Researcher: The target is UPF0235 protein COA52_14510 from Alphaproteobacteria, or possibly one domain of it.

Target sequence: MAADDHSDLRLFIGDSRAFNLRVTPNASANKIKLDNGSGRVSTPNSPGDSSGKPDDEKILRIYVTCAPEDGKANKAVIKLLAKALGVPKSGLQVIRGHKSRTKTIAFL

Starting minibinder, 77 residues: PPPGEPAEAVAFLKSFIETLRTKIEEDRANPRLYVRKLENVRFVVRFHMQEFRGYKRAREFEPLLVMVDELLVIANQ

Predicted structure:
């Protein structure tokens, strides 16, 4: 069952209806990485924010091989996330950041 | 961050909602599963209405909200 190959991604997202990510186009391969940064700690208004780890926050990064044209990158990001999360592409939508490397994705 | 293209979002969401309607109406759907999906779609529709608040195009999302609320009534029966 493919559901376990991205369990860290599912844990990062938790029960959120939407989540932020950063896109790197022109990559050598399509991939998903959780780096230091973003999550609850990366949102400055989060209650209980840990002051000891501003640079240790996890960031969800999406690498796509296509050029940065926002139409192609958005489609590639959705395709990669849908596969990783085990949902149809129609179950995800870019709701903010269509022309930005920082995007907000919502579940449908 | 700046708003996306509202016409593309409206068309996408409308198609998604109509697919959910079809599944619910054809006895193929598990209504409890689709209640959550309808709530998610409602969140996204409201998100776009808020993002485009004060713009003429925000009204394009209003029929979608009506459709979703109707389906939520049906799915919760």
């Amino acid at each position: 069952m493919a559901a376990d190959d991205h369990s860290d991604l599912r844990l990062f997202i938790g029960d959120s209806r939407a989540f932020n990510l950063r896109v790197t186009p022109n990559a050598s391969a399509n991939k998903i990485k959780l780096d230091n940064g973003s999550g609850r700690v990366s949102t400055p208004n989060s209650p209980g924010d840990s002051s000891g780890k501003p640079d240790d926050e996890k960031i969800l990064r999406i690498y796509v091989t296509c050029a940065p044209e926002d139409g192609k990158a958005n489609k590639a990001v959705i395709k990669l996330l849908a596969k990783a999360l085990g949902v149809p592409k129609s179950g995800l939508q870019v709701i903010r950041g269509h022309k930005s490397r920082t995007k907000t994705i919502a579940f449908l | 961050p700046p708003p996306g293209e509202p016409a593309e979002a409206v068309a996408f969401l409308k198609s998604f909602i109509e697919t959910l309607r079809t599944k619910i109406e054809e006895d193929r759907a598990n209504p409890r599963l689709y209640v959550r999906k309808l709530e998610n779609v409602r969140f996204v529709v409201r998100f776009h209405m808020q993002e485009f608040r004060g713009y003429k195009r925000a009204r394009e999302f209003e029929p979608l909200l009506v459709m979703v609320d109707e389906l939520l009534v049906i799915a919760n029966q």

Where does the binder sit?

Modeller: Against the target's strands and neighboring loops. Every structure and binding outcome here is computed, not measured. From binder helix 1, F12 lies against target Q93 and L108, and F16 against L108. Along binder helix 2, N40 meets target F107 and L108, F43 covers target R17 and A18, and V44 touches target I95 and L108. Binder F47 rests on target I95 and R96, and binder E51 forms a salt bridge with that arginine.

Researcher: Would the F43V/E51M variant bind better or worse than the starting sequence?

Modeller: Far worse, by prediction. The parent has a ring over target R17 and A18 and a salt bridge to target R96. The variant gives up both ring and charge, and has no reliable placement. This pair alone cannot show which loss matters more.

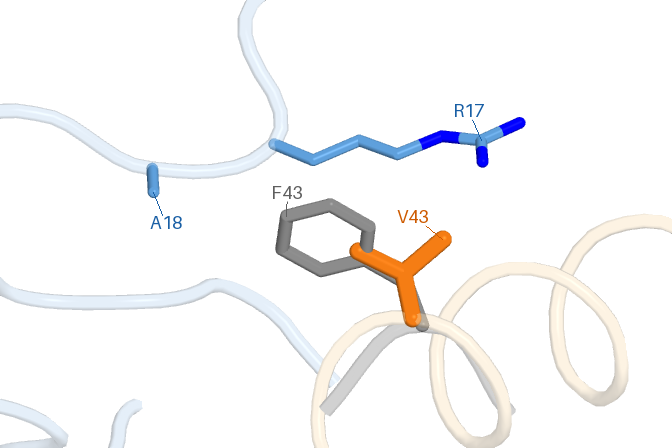
Binder F43V near target R17 and A18, with the old side chain gray, the new one orange and target residues blue. In every panel, a dashed line is a polar contact in that particular model; the description keeps to bonds found in a majority of the models.

Researcher: What does E39Y/E51Y do to affinity?

Modeller: It reduces predicted affinity. Binder E39 only grazes target R17, whereas E51 pairs with target R96. Two bulky, neutral tyrosines may suit these arginines less well, but the variant's position is too uncertain to say.

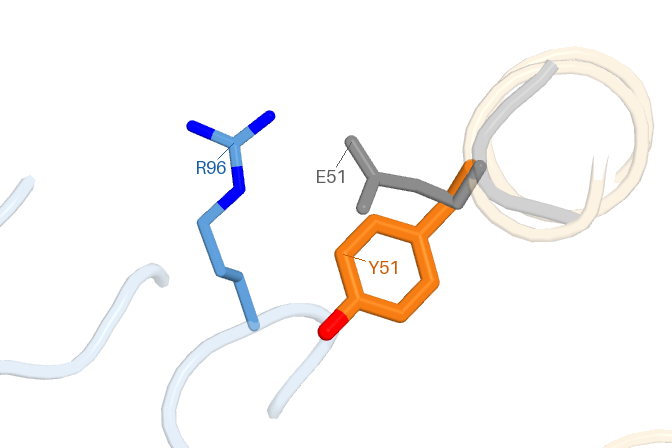
Binder E51Y beside target R96, with the variant overlaid on the parent's pose.

Researcher: Quick check on E39K: gain, loss or wash?

Modeller: A predicted wash. Lysine brushes target R17 as lightly as glutamate does, perhaps too lightly for the charge reversal to matter. The starting design remains the parent sequence.

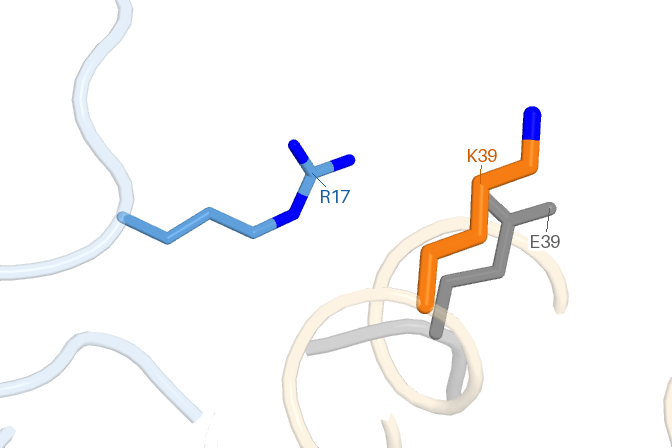
Binder E39K beside target R17.

Researcher: Would F43V alone leave binding unaffected?

Modeller: No, predicted binding drops sharply, and no dependable pose remains. Short, branched valine probably cannot cover target R17 and A18 as the flat phenylalanine ring does. This replacement is damaging even with binder E51 intact.

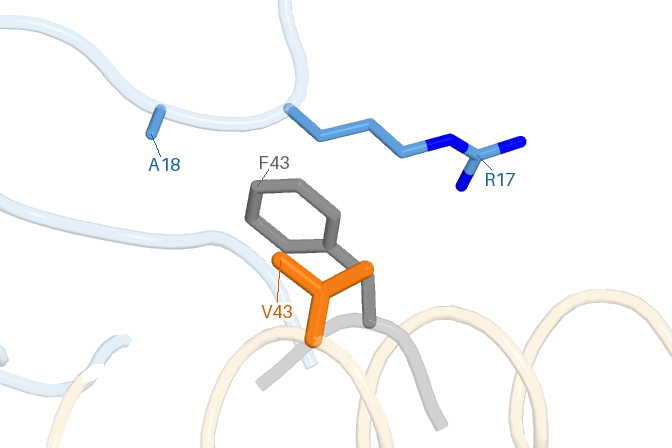
Binder F43V with target R17 and A18.

Researcher: What's the binding verdict on V44F?

Modeller: Strongly unfavorable in the prediction. Binder V44 fits against target I95 and L108, while the variant cannot be placed with confidence. Both side chains are hydrophobic, so the likely problem is too little room for a ring.

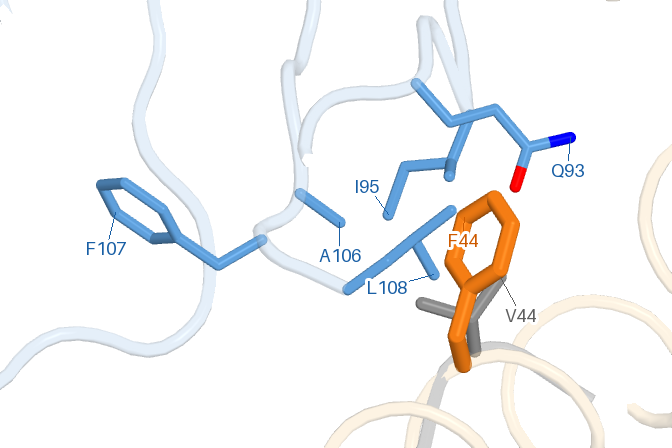
Binder V44F overlaid on the parent's pose, among target Q93, I95, A106, F107 and L108.

Researcher: I'm considering ordering F12I/F47Y. Is it better or worse than the parent sequence?

Modeller: Worse; expected binding drops, and the pose becomes uncertain. Isoleucine may cover target Q93 and L108 less well than binder F12, or the added hydroxyl at 47 may fit poorly by target I95 and R96. The two effects cannot be separated.

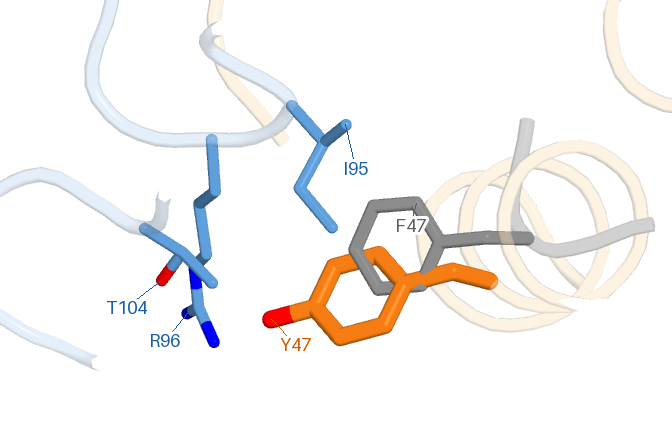
Binder F47Y near target I95, R96 and T104.

Researcher: How does G4F affect affinity?

Modeller: It raises predicted affinity, and G4F enters the parent sequence. Glycine in this binder loop has no consistent target contact, while phenylalanine just reaches target I95. So light a touch hardly explains the gain; replacing glycine might also restrain the loop.

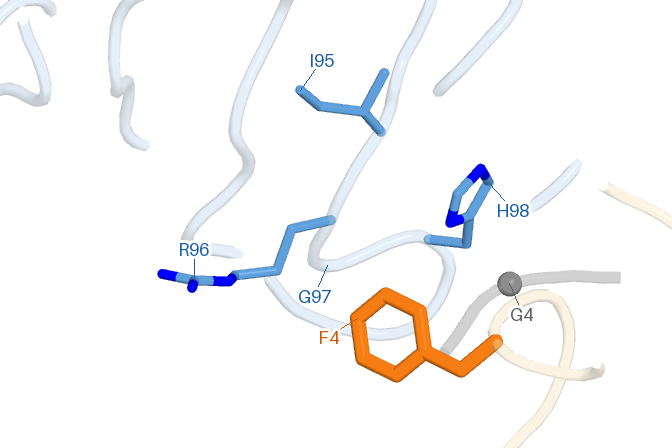
Binder G4F near target I95, R96, G97 and H98.

Researcher: Is F47Q/E51N a gain, a loss or a wash?

Modeller: A wash, as modelled, so neither is kept. Binder Q47 still rests on target I95 and hydrogen-bonds to target R96. At binder 51, the salt bridge gives way to a hydrogen bond with the target's I95 backbone. Binder F12 and L13 gain packing against target S90 and L108 respectively, and binder H48 hydrogen-bonds to target Q93. These additions may offset the losses.

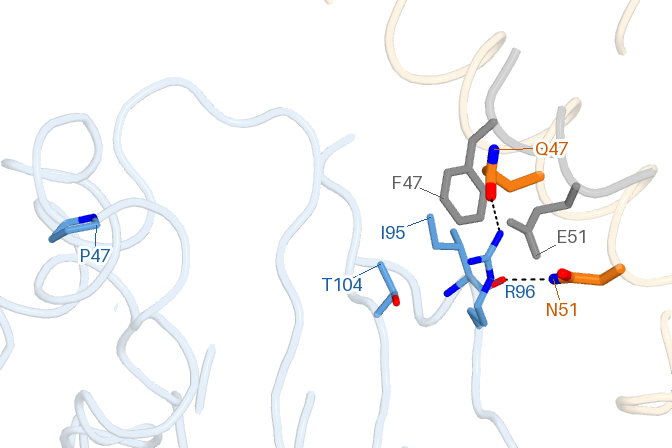
Binder F47Q/E51N with target P47, I95, R96 and T104.

Researcher: Is it true that P3V/F4S leaves binding unaffected?

Modeller: Yes, predicted binding is essentially unchanged, and the parent stays. Binder position 3 has no lasting contact either way, and serine loses the faint touch on target I95. That suggests the earlier gain need not depend on the ring itself.

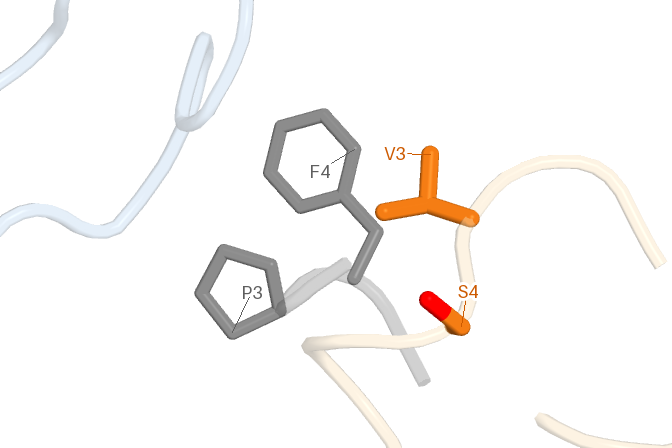
Binder P3V/F4S, with the old binder overlaid on the new pose and no target residue close enough to draw.

Researcher: What's the verdict on N40D/V44L?

Modeller: Unfavorable: much weaker computed binding, with no trustworthy pose. In this parent, binder N40 hydrogen-bonds to target R17 and lies against F107 and L108, while binder V44 meets target I95. A charge beside those hydrophobic residues could be costly, as could leucine's extra bulk.

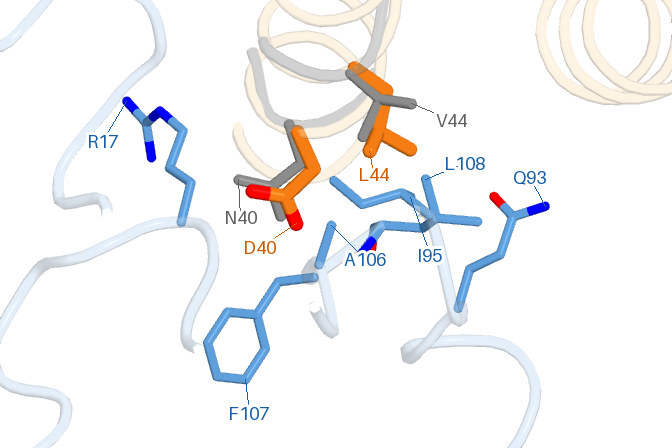
Binder N40D/V44L overlaid on the parent's pose, near target R17, I95, F107 and L108.

Researcher: Does F43E bind better or worse than the parent sequence?

Modeller: Far worse, the prediction says. Glutamate might seem a natural partner for target R17, yet no convincing arrangement emerges. As with valine, the likely cost is losing the broad nonpolar face over target R17 and A18.

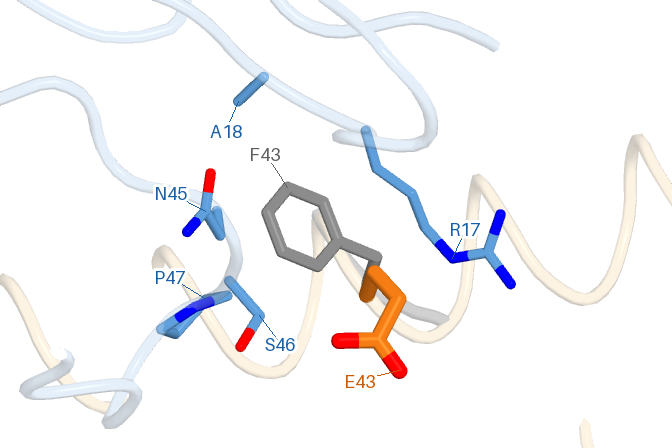
Binder F43E overlaid on the parent's pose, near target R17, A18, N45, S46 and P47.

Researcher: What does K37V/V44K do to affinity?

Modeller: It greatly reduces expected affinity and leaves the docking unresolved. In the parent, binder K37 leans on target L108 and binder V44 on target I95. Burying lysine's charge against isoleucine is a plausible cause, though shortening residue 37 may contribute.

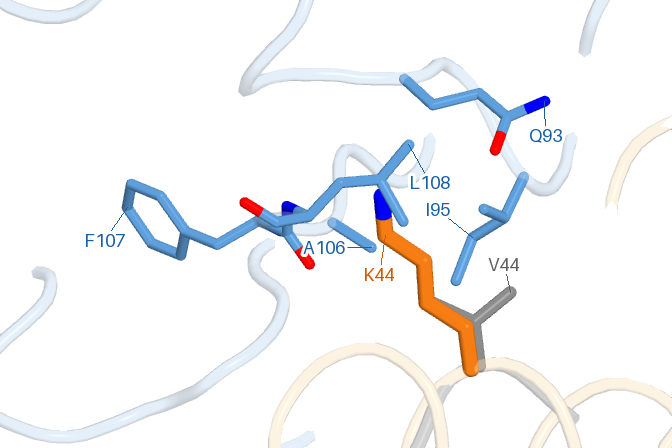
Binder V44K overlaid on the parent's pose, among target Q93, I95, A106, F107 and L108.

Researcher: F4Y/F47L: gain, loss or wash?

Modeller: A predicted loss. Binder Y4 settles against target H98 instead of grazing I95, while binder L47 keeps target I95 but loses R96. Binder F12, L13 and H48 gain contacts with target S90, L108 and Q93 respectively. However, this parent's salt bridge from binder E39 to target R17 disappears, as does the packing of binder N40 on target F107 and binder V44 on target I95. Helix 2 may be seated less well.

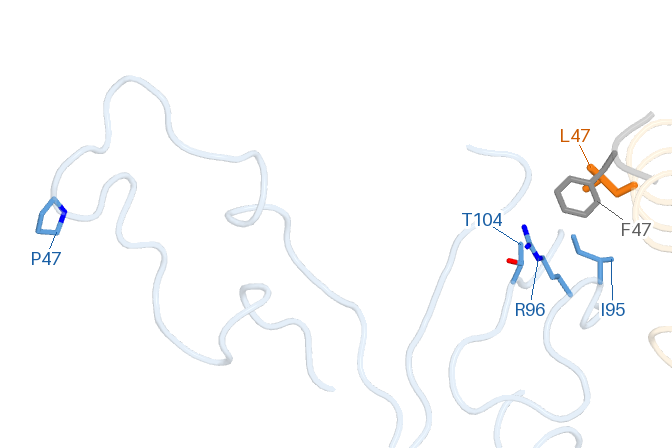
Binder F47L with target P47, I95, R96 and T104.

Researcher: Would H48W/E51D leave binding as it is?

Modeller: No, modelled binding rises greatly, and both replacements are carried forward. Binder H48 simply rests on target I95; tryptophan spans target Q93 and I95 and hydrogen-bonds to the I95 backbone. Binder D51 preserves the salt bridge to target R96, and binder F47 gains contact with target P44. A large ring with a hydrogen-bond donor seems well suited to this strand, though the shorter acid may also help.

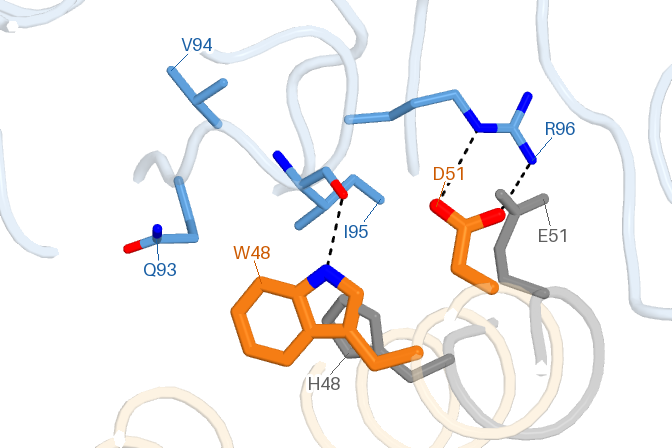
Binder H48W/E51D along target Q93, V94, I95 and R96.

Researcher: What's the binding verdict on F4V?

Modeller: Indifferent: no real change is predicted, so F4 stays. Phenylalanine skims target H98 in this parent, and valine makes fuller contact without evident benefit. This loop position appears tolerant.

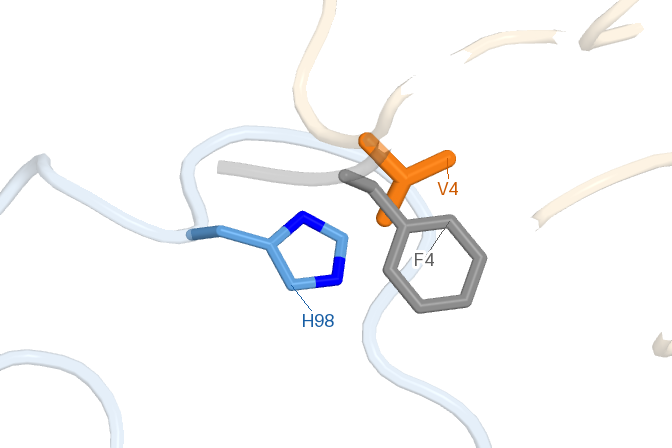
Binder F4V beside target H98.

Researcher: If I order P3I/F43L, should I expect better or worse binding?

Modeller: Much worse predicted binding, without a credible pose. In the parent, binder P3 touches target H98 and binder F43 covers target R17 and A18. Leucine may be a poor substitute for the flat ring, but losing proline could matter too.

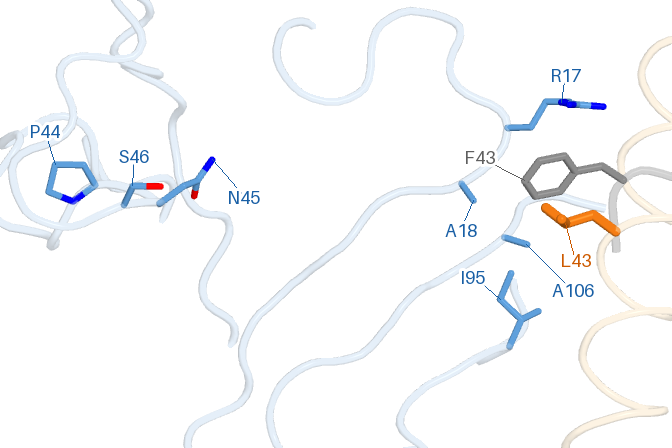
Binder F43L with nearby target residues including R17, A18, P44 and I95.

Researcher: What happens to affinity with P3Q/R36E?

Modeller: Predicted affinity rises, and both join the parent sequence. Binder R36 puts a positive charge close to target R17; glutamate forms a salt bridge there instead, while binder E39 loses its own bridge to that arginine. Binder position 3 moves its contact from target H98 to K99. Turning repulsion into attraction is a plausible explanation, although neither replacement is tested alone.

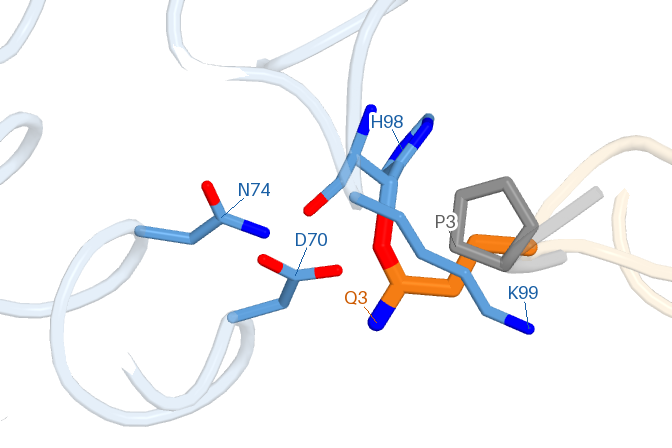
Binder P3Q near target D70, N74, H98 and K99.

Researcher: Gain, loss or wash for E18D?

Modeller: A computed wash, and it is not kept. Neither acid at this position in binder helix 1 makes sustained contact with the target, so shortening it probably changes little.

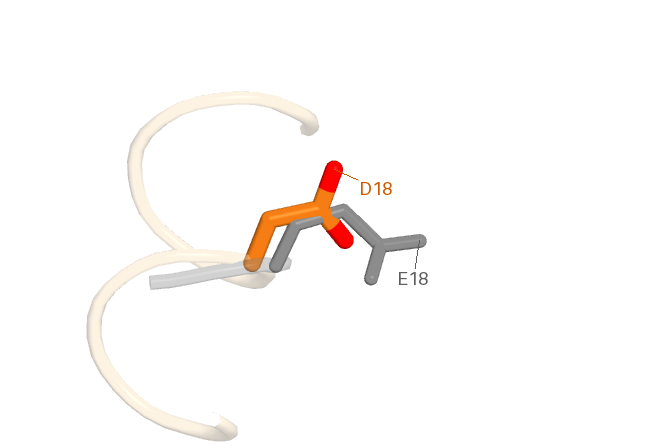
Binder E18D, with no target residue near enough to draw.

Researcher: Is binding unaffected by K37R/F43L?

Modeller: No, it is predicted to fall steeply, so the parent stands. Binder R37 lies more fully against target L108 than lysine does, and binder E39 regains its bridge to target R17. Binder L43, however, keeps only target R17 and loses A18. That loss fits the other replacements at 43, though R37 cannot be cleared of a role.

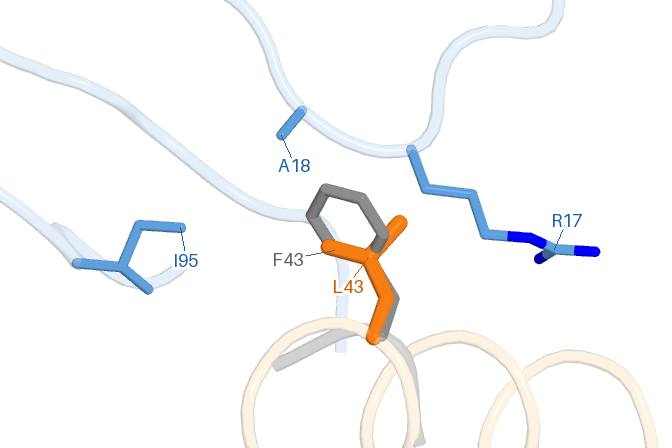
Binder F43L with target R17, A18 and I95.

Researcher: Which design comes out best, and what does this target want from a binder?

Modeller: The best carries P3Q/G4F/R36E/H48W/E51D. It is predicted to bind far better than the start, with a confidently modelled interface.

Its sequence: PPQFEPAEAVAFLKSFIETLRTKIEEDRANPRLYVEKLENVRFVVRFWMQDFRGYKRAREFEPLLVMVDELLVIANQ

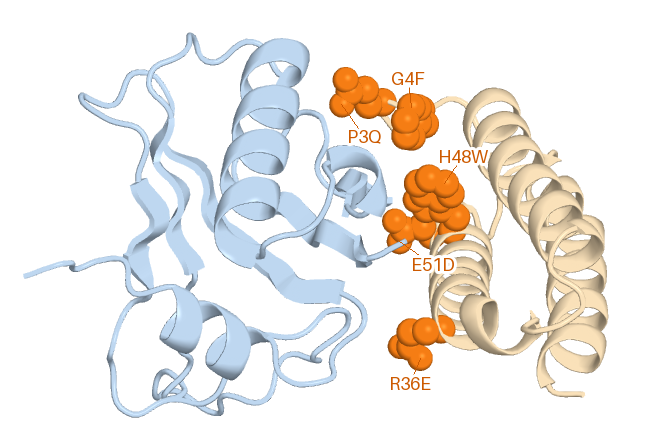
The whole final complex, with the target pale blue, the binder pale orange and side chains that differ from the start as orange spheres.

Modeller: The predictions favor an interface carried mainly by binder helix 2, with phenylalanine at 43 over target R17 and A18 and compact valine at 44 against target I95. Every variant altering either fares far worse. Binder N40 hydrogen-bonds to target R17 and joins binder F12 and F16 around target L108.

They also favor tryptophan at binder 48, packing and hydrogen-bonding at target I95, and acids at binder 36 and 51 facing target R17 and R96, though these gains come from paired replacements. Binder 47 seems best when it engages both target I95 and R96, as phenylalanine does, or glutamine alongside N51. In the binder loop, Q3 and F4 reach target K99 and H98, and position 4 accepts several side chains.

The things to avoid, on these predictions, are smaller or charged residues at binder 43, added bulk or charge at 44, a return to glycine at 4, and probably a positive charge at 36.